# Mutating a minibinder against a Tn5 transposase dimerisation domain

A tryptophan, one helical turn along from another, offers its broad aromatic ring to two helices of an 83-residue minibinder. It belongs to the target, a transposase Tn5 dimerisation domain-containing protein from Alphaproteobacteria.

Target sequence: MIAIFCLISWRIFWLTMANRTAPAEPPRCALTKLEISLLDHIVKDREPCSQKTLSHYLVKIARLGGYLARASDPPPGNTVMWRGMTRLTDITLGAVTMANICG

Starting binder: SKEEIERKASFFSLFQKIFEKIMEIASGNSSPSTIRELREAAEELQELMEEAEEEGEEEGSPVNVLATNQAEGQLNFVRRLLQ

Structure prediction before any mutation:
């Protein structure tokens, strides 16, 4: 079992638990500043949002993974969260790599 | 390397311990010893992150990025929980 799969699993598990416990809290309680910034750039809000809570950003992660987020849809499942988190991880690595090159 | 393997194992051990202590508190078991153990685990995790940075681990390593993101997330959660 490779460490990357384990770490992605921990990320998803942790975010899911934090969201169940504190969905209305600021997203920094479980997400890094970089992750929040990347999600805001890549996954645009459909409507203006006055509350950028942890649950708001978990929906963005799920949307990155293919979650449609229609009003009648159930909460995001494991498949879209896994895809979304994997994609966010790749994007984060790219951002970190570029920052390190520029120094 | 041996140090890299040990660091990964330490991260996973602390992730698990912190989660378990948070679940104890969430279930109503907020005894002084549970809170102390949570604080100690969080301090160990902070030190582990600092050691990883000081040892000059491979720049842009996926494992380092993911471990650091998880660790930072847990530490921020613990900080807010224990206020």
């Amino acid at each position: 079992m490779i460490a990357i799969f384990c770490l992605i699993s921990w990320r998803i598990f942790w975010l899911t638990m934090a969201n169940r416990t504190a969905p209305a809290e600021p997203p920094r309680c479980a997400l890094t500043k970089l992750e929040i910034s990347l999600l805001d750039h890549i996954v645009k809000d459909r409507e203006p949002c006055s509350q950028k809570t942890l649950s708001h950003y978990l929906v963005k992660i799920a949307r990155l993974g293919g979650y449609l987020a229609r009003a009648s849809d159930p909460p995001p499942g494991n498949t879209v969260m896994w895809r979304g988190m994997t994609r966010l991880t790749d994007i984060t690595l790219g951002a970190v790599t570029m920052a390190n090159i520029c120094g | 390397s041996k140090e890299e393997i040990e660091r990964k194992a330490s991260f996973f051990s602390l992730f698990q311990k912190i989660f378990e202590k948070i679940m104890e508190i969430a279930s109503g078991n907020s005894s002084p010893s549970t809170i102390r153990e949570l604080r100690e685990a969080a301090e160990e995790l902070q030190e582990l992150m600092e050691e990883a940075e000081e040892e000059g681990e491979e720049e842009g390593s996926p494992v380092n990025v993911l471990a650091t993101n998880q660790a930072e997330g847990q530490l921020n959660f613990v900080r807010r929980l224990l206020q």

All structures and binding effects here are computed, not measured. Each mutant is compared with the parent sequence, meaning the best design so far.

## 1. R80M

Binder R80, late in helix 3, forms a salt bridge with target E25 and touches P26 and C29. Our model estimates that R80M greatly boosts binding, and it enters the parent sequence. Methionine lies against target E25 and C29, while binder F77 gains target T21 and A22. Nonpolar packing seems to suit this edge better than a charge pair.

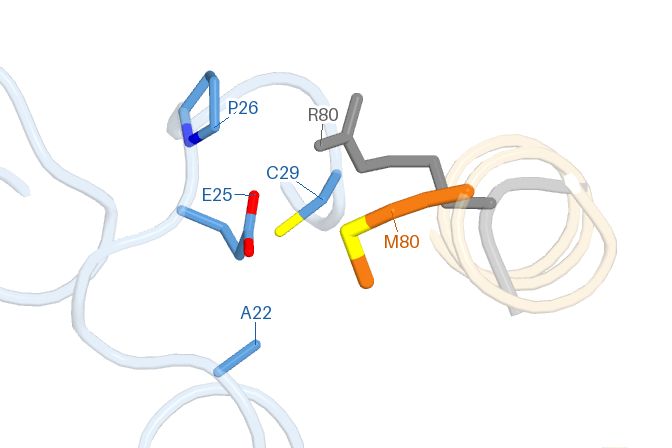
R80M, with the old side chain gray, the new one orange and target A22, E25, P26 and C29 blue. Dashes in these pictures mark polar contacts in a single prediction; the text counts only contacts that most of the models share.

## 2. V63N

Binder V63, early in helix 3, grazes target A3, I4 and L7. Once V63N is introduced, the binder is predicted to bind far more loosely, so valine stays. No reliable pose emerges, perhaps because a polar amide is poorly suited to these nonpolar neighbours.

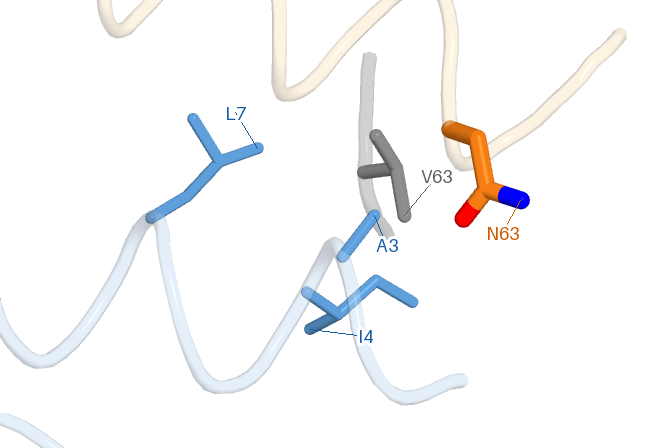
V63N beside target A3, I4 and L7.

## 3. Q74M

Binder Q74, in helix 3, rests on target W14. With Q74M in place, modelled engagement is far worse than for the parent sequence, and the mutation is dropped. The mutant cannot be placed with confidence, so contacts do not explain the loss.

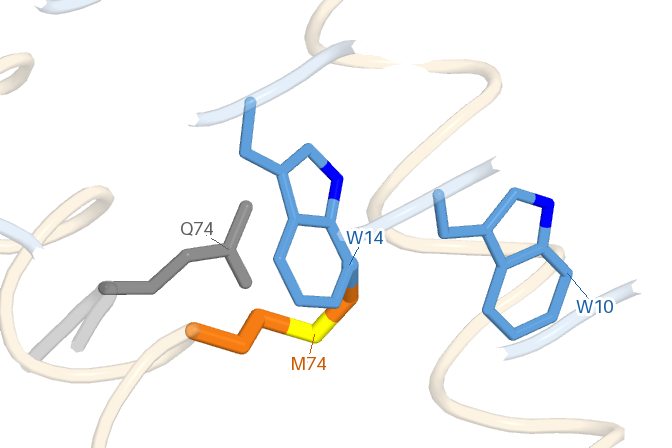
Q74M with target W10 and W14.

## 4. L66N

Binder L66, in helix 3, sits among target I4, L7, I8 and T89. For L66N, the interface is predicted to bind far worse, and leucine is retained. Asparagine keeps target L7 and hydrogen bonds to T89 but loses I4 and I8. The new bond probably cannot repay the lost hydrophobic packing, even with binder V63 and V65 gaining target A3 and T92, respectively.

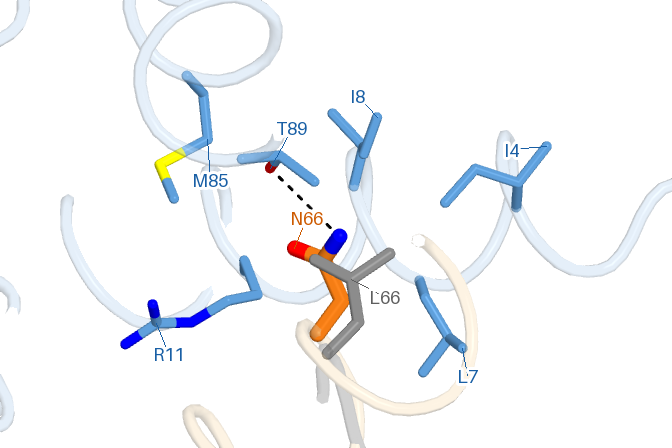
L66N among target I4, L7, I8 and T89.

## 5. F12G and F77Y

Binder F12, in helix 1, covers target C6, L7 and W10. Binder F77, in helix 3, meets target W14, A18, T21, A22 and C29. Together, F12G and F77Y are expected to weaken the complex greatly, and neither is kept.

Glycine makes no lasting contact. Tyrosine preserves a backbone hydrogen bond with target C29, adds a hydrogen bond to T21 and trades A22 for M17, which binder F19 loses. Removing the side chain at position 12 is a plausible cause, but the effects are not separated.

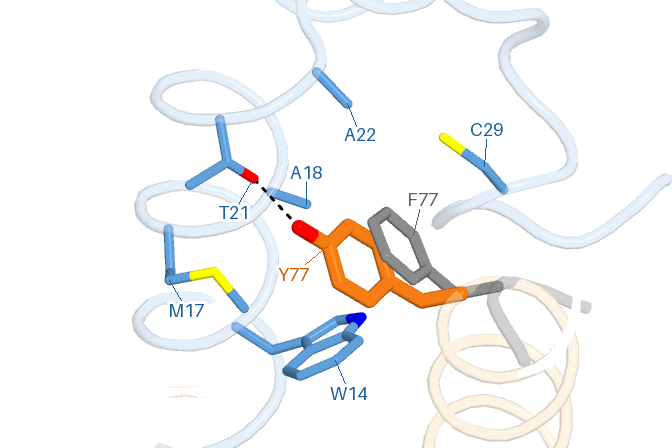
F77Y with target W14, M17, A18, T21 and C29.

## 6. F15I and V63Y

Binder F15, in helix 1, leans on target W10, while binder V63 brushes target A3, I4 and L7. Our model estimates that F15I with V63Y sharply diminishes binding, so the parent sequence stands. The pose is uncertain. Lost aromatic packing at 15 or crowding at 63 could be responsible.

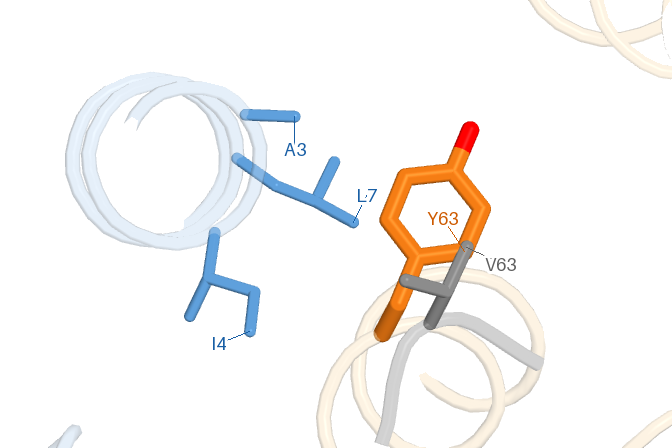
V63Y beside target A3, I4 and L7.

## 7. M80D

Binder M80 lies against target E25 and C29. Once it becomes aspartate, predicted binding is much looser, and methionine stays. D80 only skims target C29, and binder N76 stops packing there. The short acidic side chain probably covers too little surface and may be repelled by target E25.

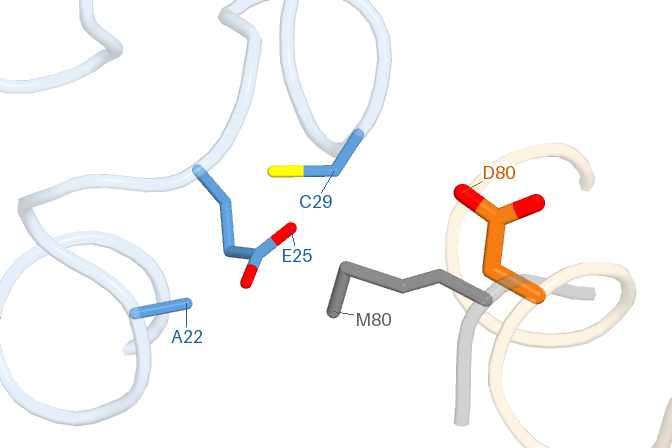
M80D near target A22, E25 and C29.

## 8. P62I and G73Y

In helix 3, binder P62 contacts target I4 and L93, and binder G73 lightly touches target W14, C29 and A30. With P62I and G73Y in place, computed engagement is far worse, and both are discarded. No dependable pose is found. Tyrosine may be too large for the gap, or proline may help define the start of the helix.

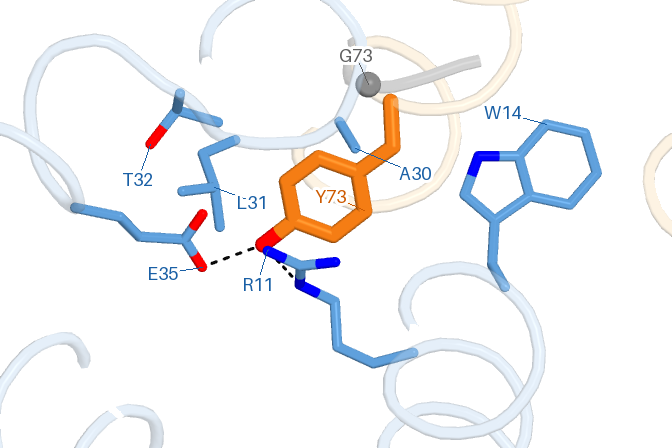
G73Y with target W14, A30, L31 and T32.

## 9. F12M and V65I

Binder F12 covers target C6, L7 and W10, and binder V65, in helix 3, touches target L93. For F12M with V65I, the interface is predicted to bind better, and both join the parent sequence.

Methionine keeps target L7 and W10, while isoleucine reaches T92 as well as L93. Binder E59 gains target V96, and binder L66 loses target I4. Isoleucine's extra carbon may improve packing, although this pair alone cannot assign the credit.

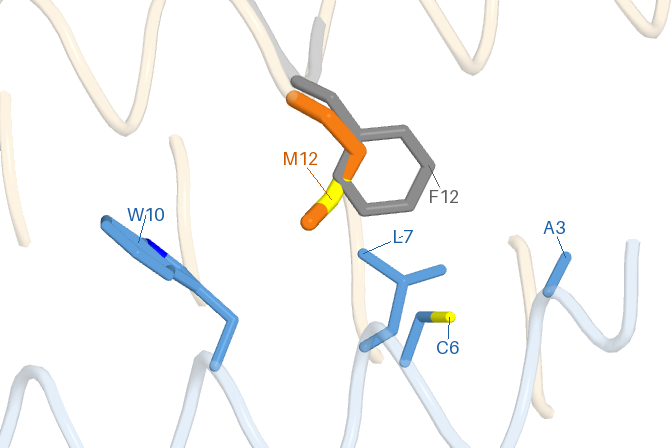
F12M with target C6, L7 and W10.

## 10. I65Y and Q70R

Binder I65 contacts target T92 and L93. Binder Q70, in helix 3, nestles among target W10, R11 and W14 and hydrogen bonds to R11. I65Y with Q70R is expected to weaken the complex severely, and neither is carried forward. The mutant has no trustworthy pose. Arginine could be repelled by target R11, and tyrosine may be too bulky.

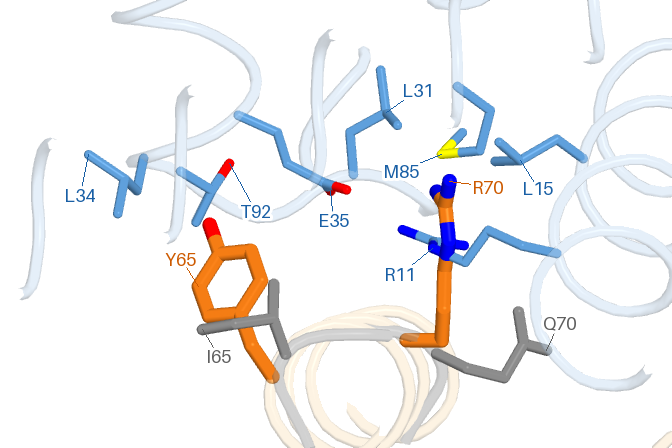
Q70R and I65Y laid onto the earlier design's pose, with target R11, E35, M85 and T92.

## 11. M12G and E59K

Binder M12 touches target L7 and W10, and binder E59, in helix 2, touches target V96. Our model estimates that M12G with E59K greatly diminishes binding, so both are dropped. Neither new residue holds a steady contact, although binder M23 and L66 gain target M17 and I4, respectively. Glycine at 12 again accompanies a loss, which suggests that a side chain matters there, but E59K may contribute.

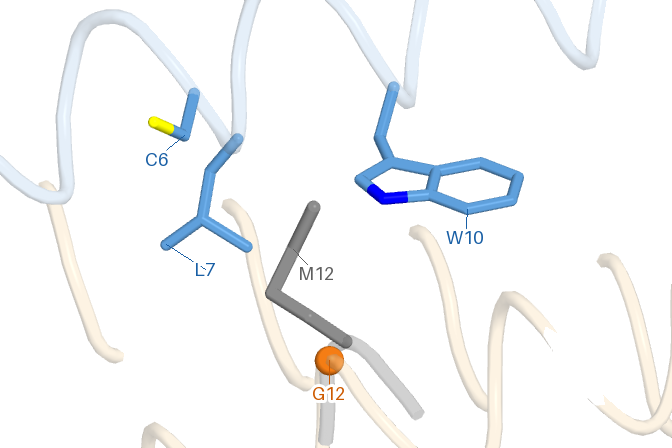
M12G beside target C6, L7 and W10.

## 12. L66V and N76S

Binder L66 now contacts target L7, I8, M85 and T89. Binder N76, in helix 3, hydrogen bonds to the backbone of target R28 and touches C29. Once L66V and N76S are introduced, the binder is predicted to bind more loosely, and the parent sequence stands.

Valine still meets target I4, L7, I8, R11 and T89, but not M85. Serine keeps target C29 without the hydrogen bond, and binder E59 loses target V96. Shorter reach at either position could explain the decline.

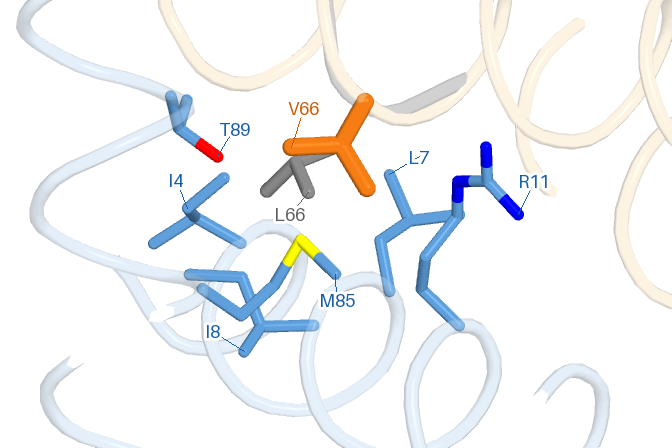
L66V among target I4, L7, I8, M85 and T89.

## 13. K8M and Q16L

In helix 1, binder K8 has no stable target contact, and binder Q16 rests on target W10. With K8M and Q16L in place, modelled engagement is far worse, and the pair is set aside.

Methionine reaches target A3 and L7, leucine remains on W10, and binder Q74 gains a hydrogen bond to that tryptophan. Binder M12 and E59 lose target L7 and V96, respectively. These mixed changes do not readily explain so large a loss.

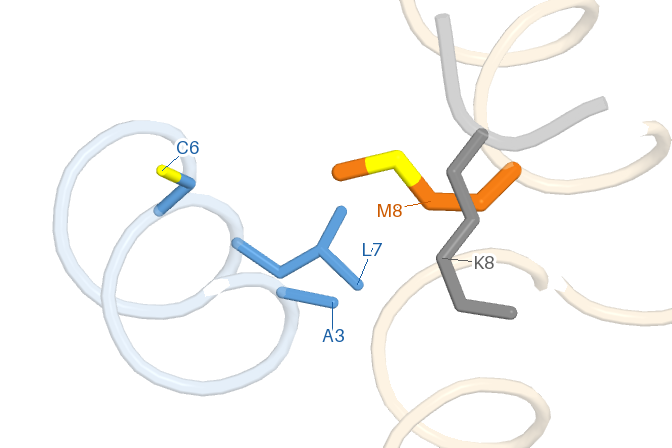
K8M near target A3, C6 and L7.

## 14. K8M and G73V

Binder K8 lacks a steady partner, and binder G73 only grazes target C29 and A30. For K8M with G73V, the interface is predicted to bind better, and both enter the parent sequence.

Methionine touches target L7, and valine fits against target W14, A30 and L31. Binder I65, L66 and F77 gain target V96, I4 and M17, respectively, while binder M12 and Q16 lose target W10 and binder F19 loses target M17. Valine plausibly fills space that glycine leaves empty, although neither mutation is tested alone.

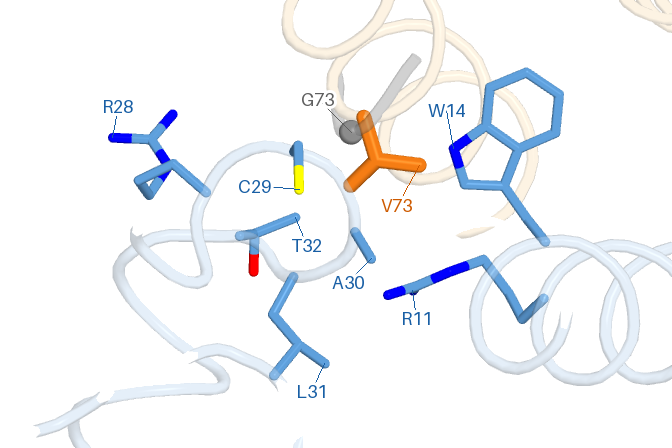
G73V with target W14, C29, A30 and L31.

## 15. V73G and M80Y

Binder V73 contacts target W14, A30 and L31, and binder M80 contacts target A22, E25 and C29. V73G with M80Y is expected to weaken the complex greatly, so neither is kept. Glycine makes only glancing contact, while tyrosine retains methionine's partners. Binder Q70 regains target W14 and its hydrogen bond to R11. Reopening the gap at 73 is a likely cost, but tyrosine's bulk may also count.

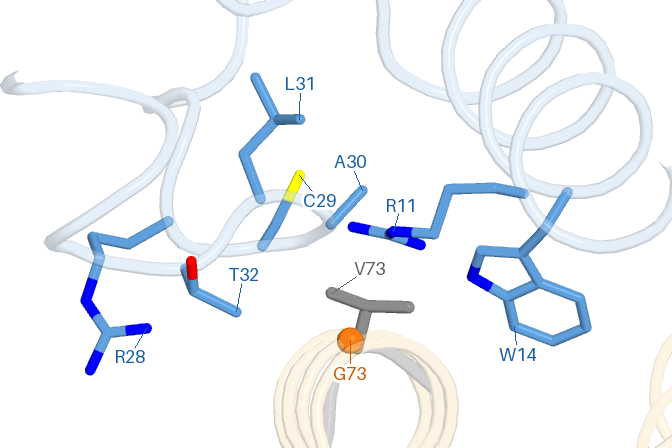
V73G with target W14, C29, A30 and L31.

## 16. M12F

Binder M12 now touches only target L7. Our model estimates that M12F leaves binding about the same, and methionine stays. Phenylalanine adds target C6 and W10 without evident benefit, so either hydrophobic side chain appears sufficient. This hints that V65I supplies the gain in mutant 9, though the surrounding sequence differs.

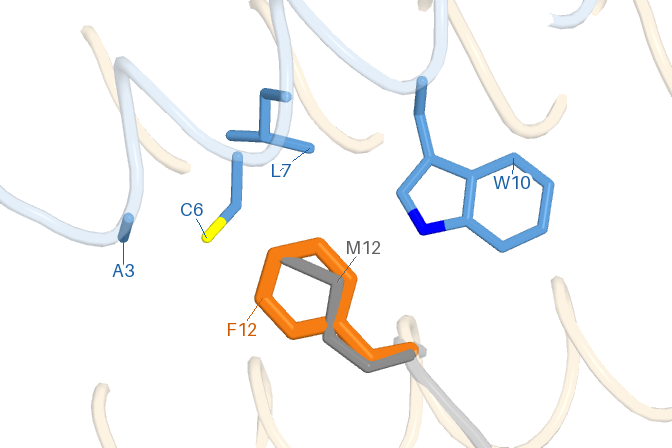
M12F with target C6, L7 and W10.

## The final design and what the predictions favor

The best design is mutant 14, carrying K8M, F12M, V65I, G73V and R80M. It is predicted to bind far better than the starting binder, with a confidently modelled interface.

Final binder: SKEEIERMASFMSLFQKIFEKIMEIASGNSSPSTIRELREAAEELQELMEEAEEEGEEEGSPVNILATNQAEVQLNFVRMLLQ

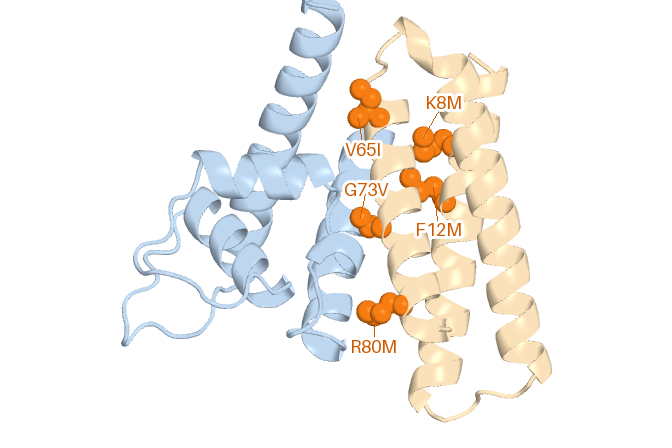
The final complex, with the target pale blue, the binder pale orange and side chains that differ from the start as orange spheres.

The predictions favor a largely hydrophobic face built from two helices. In binder helix 1, F15 and F19 cover target W10, I22 meets target W14, and M8 and either methionine or phenylalanine at 12 meet target L7. In binder helix 3, P62, V63, I65 and L66 supply aliphatic packing around target I4, L7, T89 and L93. Further along, the favored side chains are a compact valine at 73, an aromatic ring at 77 and a flexible, uncharged methionine at 80, the only mutation shown to help on its own. Polar binder residues remain alongside: Q70 by target R11, Q74 on target W14, and E72 and N76 bonding to target R28.

The predictions disfavor asparagine at binder position 63 or 66, methionine at 74 and either tested charge at 80. Paired mutations also argue, less conclusively, against glycine at 12, tyrosine at 63, 65 or 73, arginine at 70, leucine at 16 and shorter side chains at 66 and 76.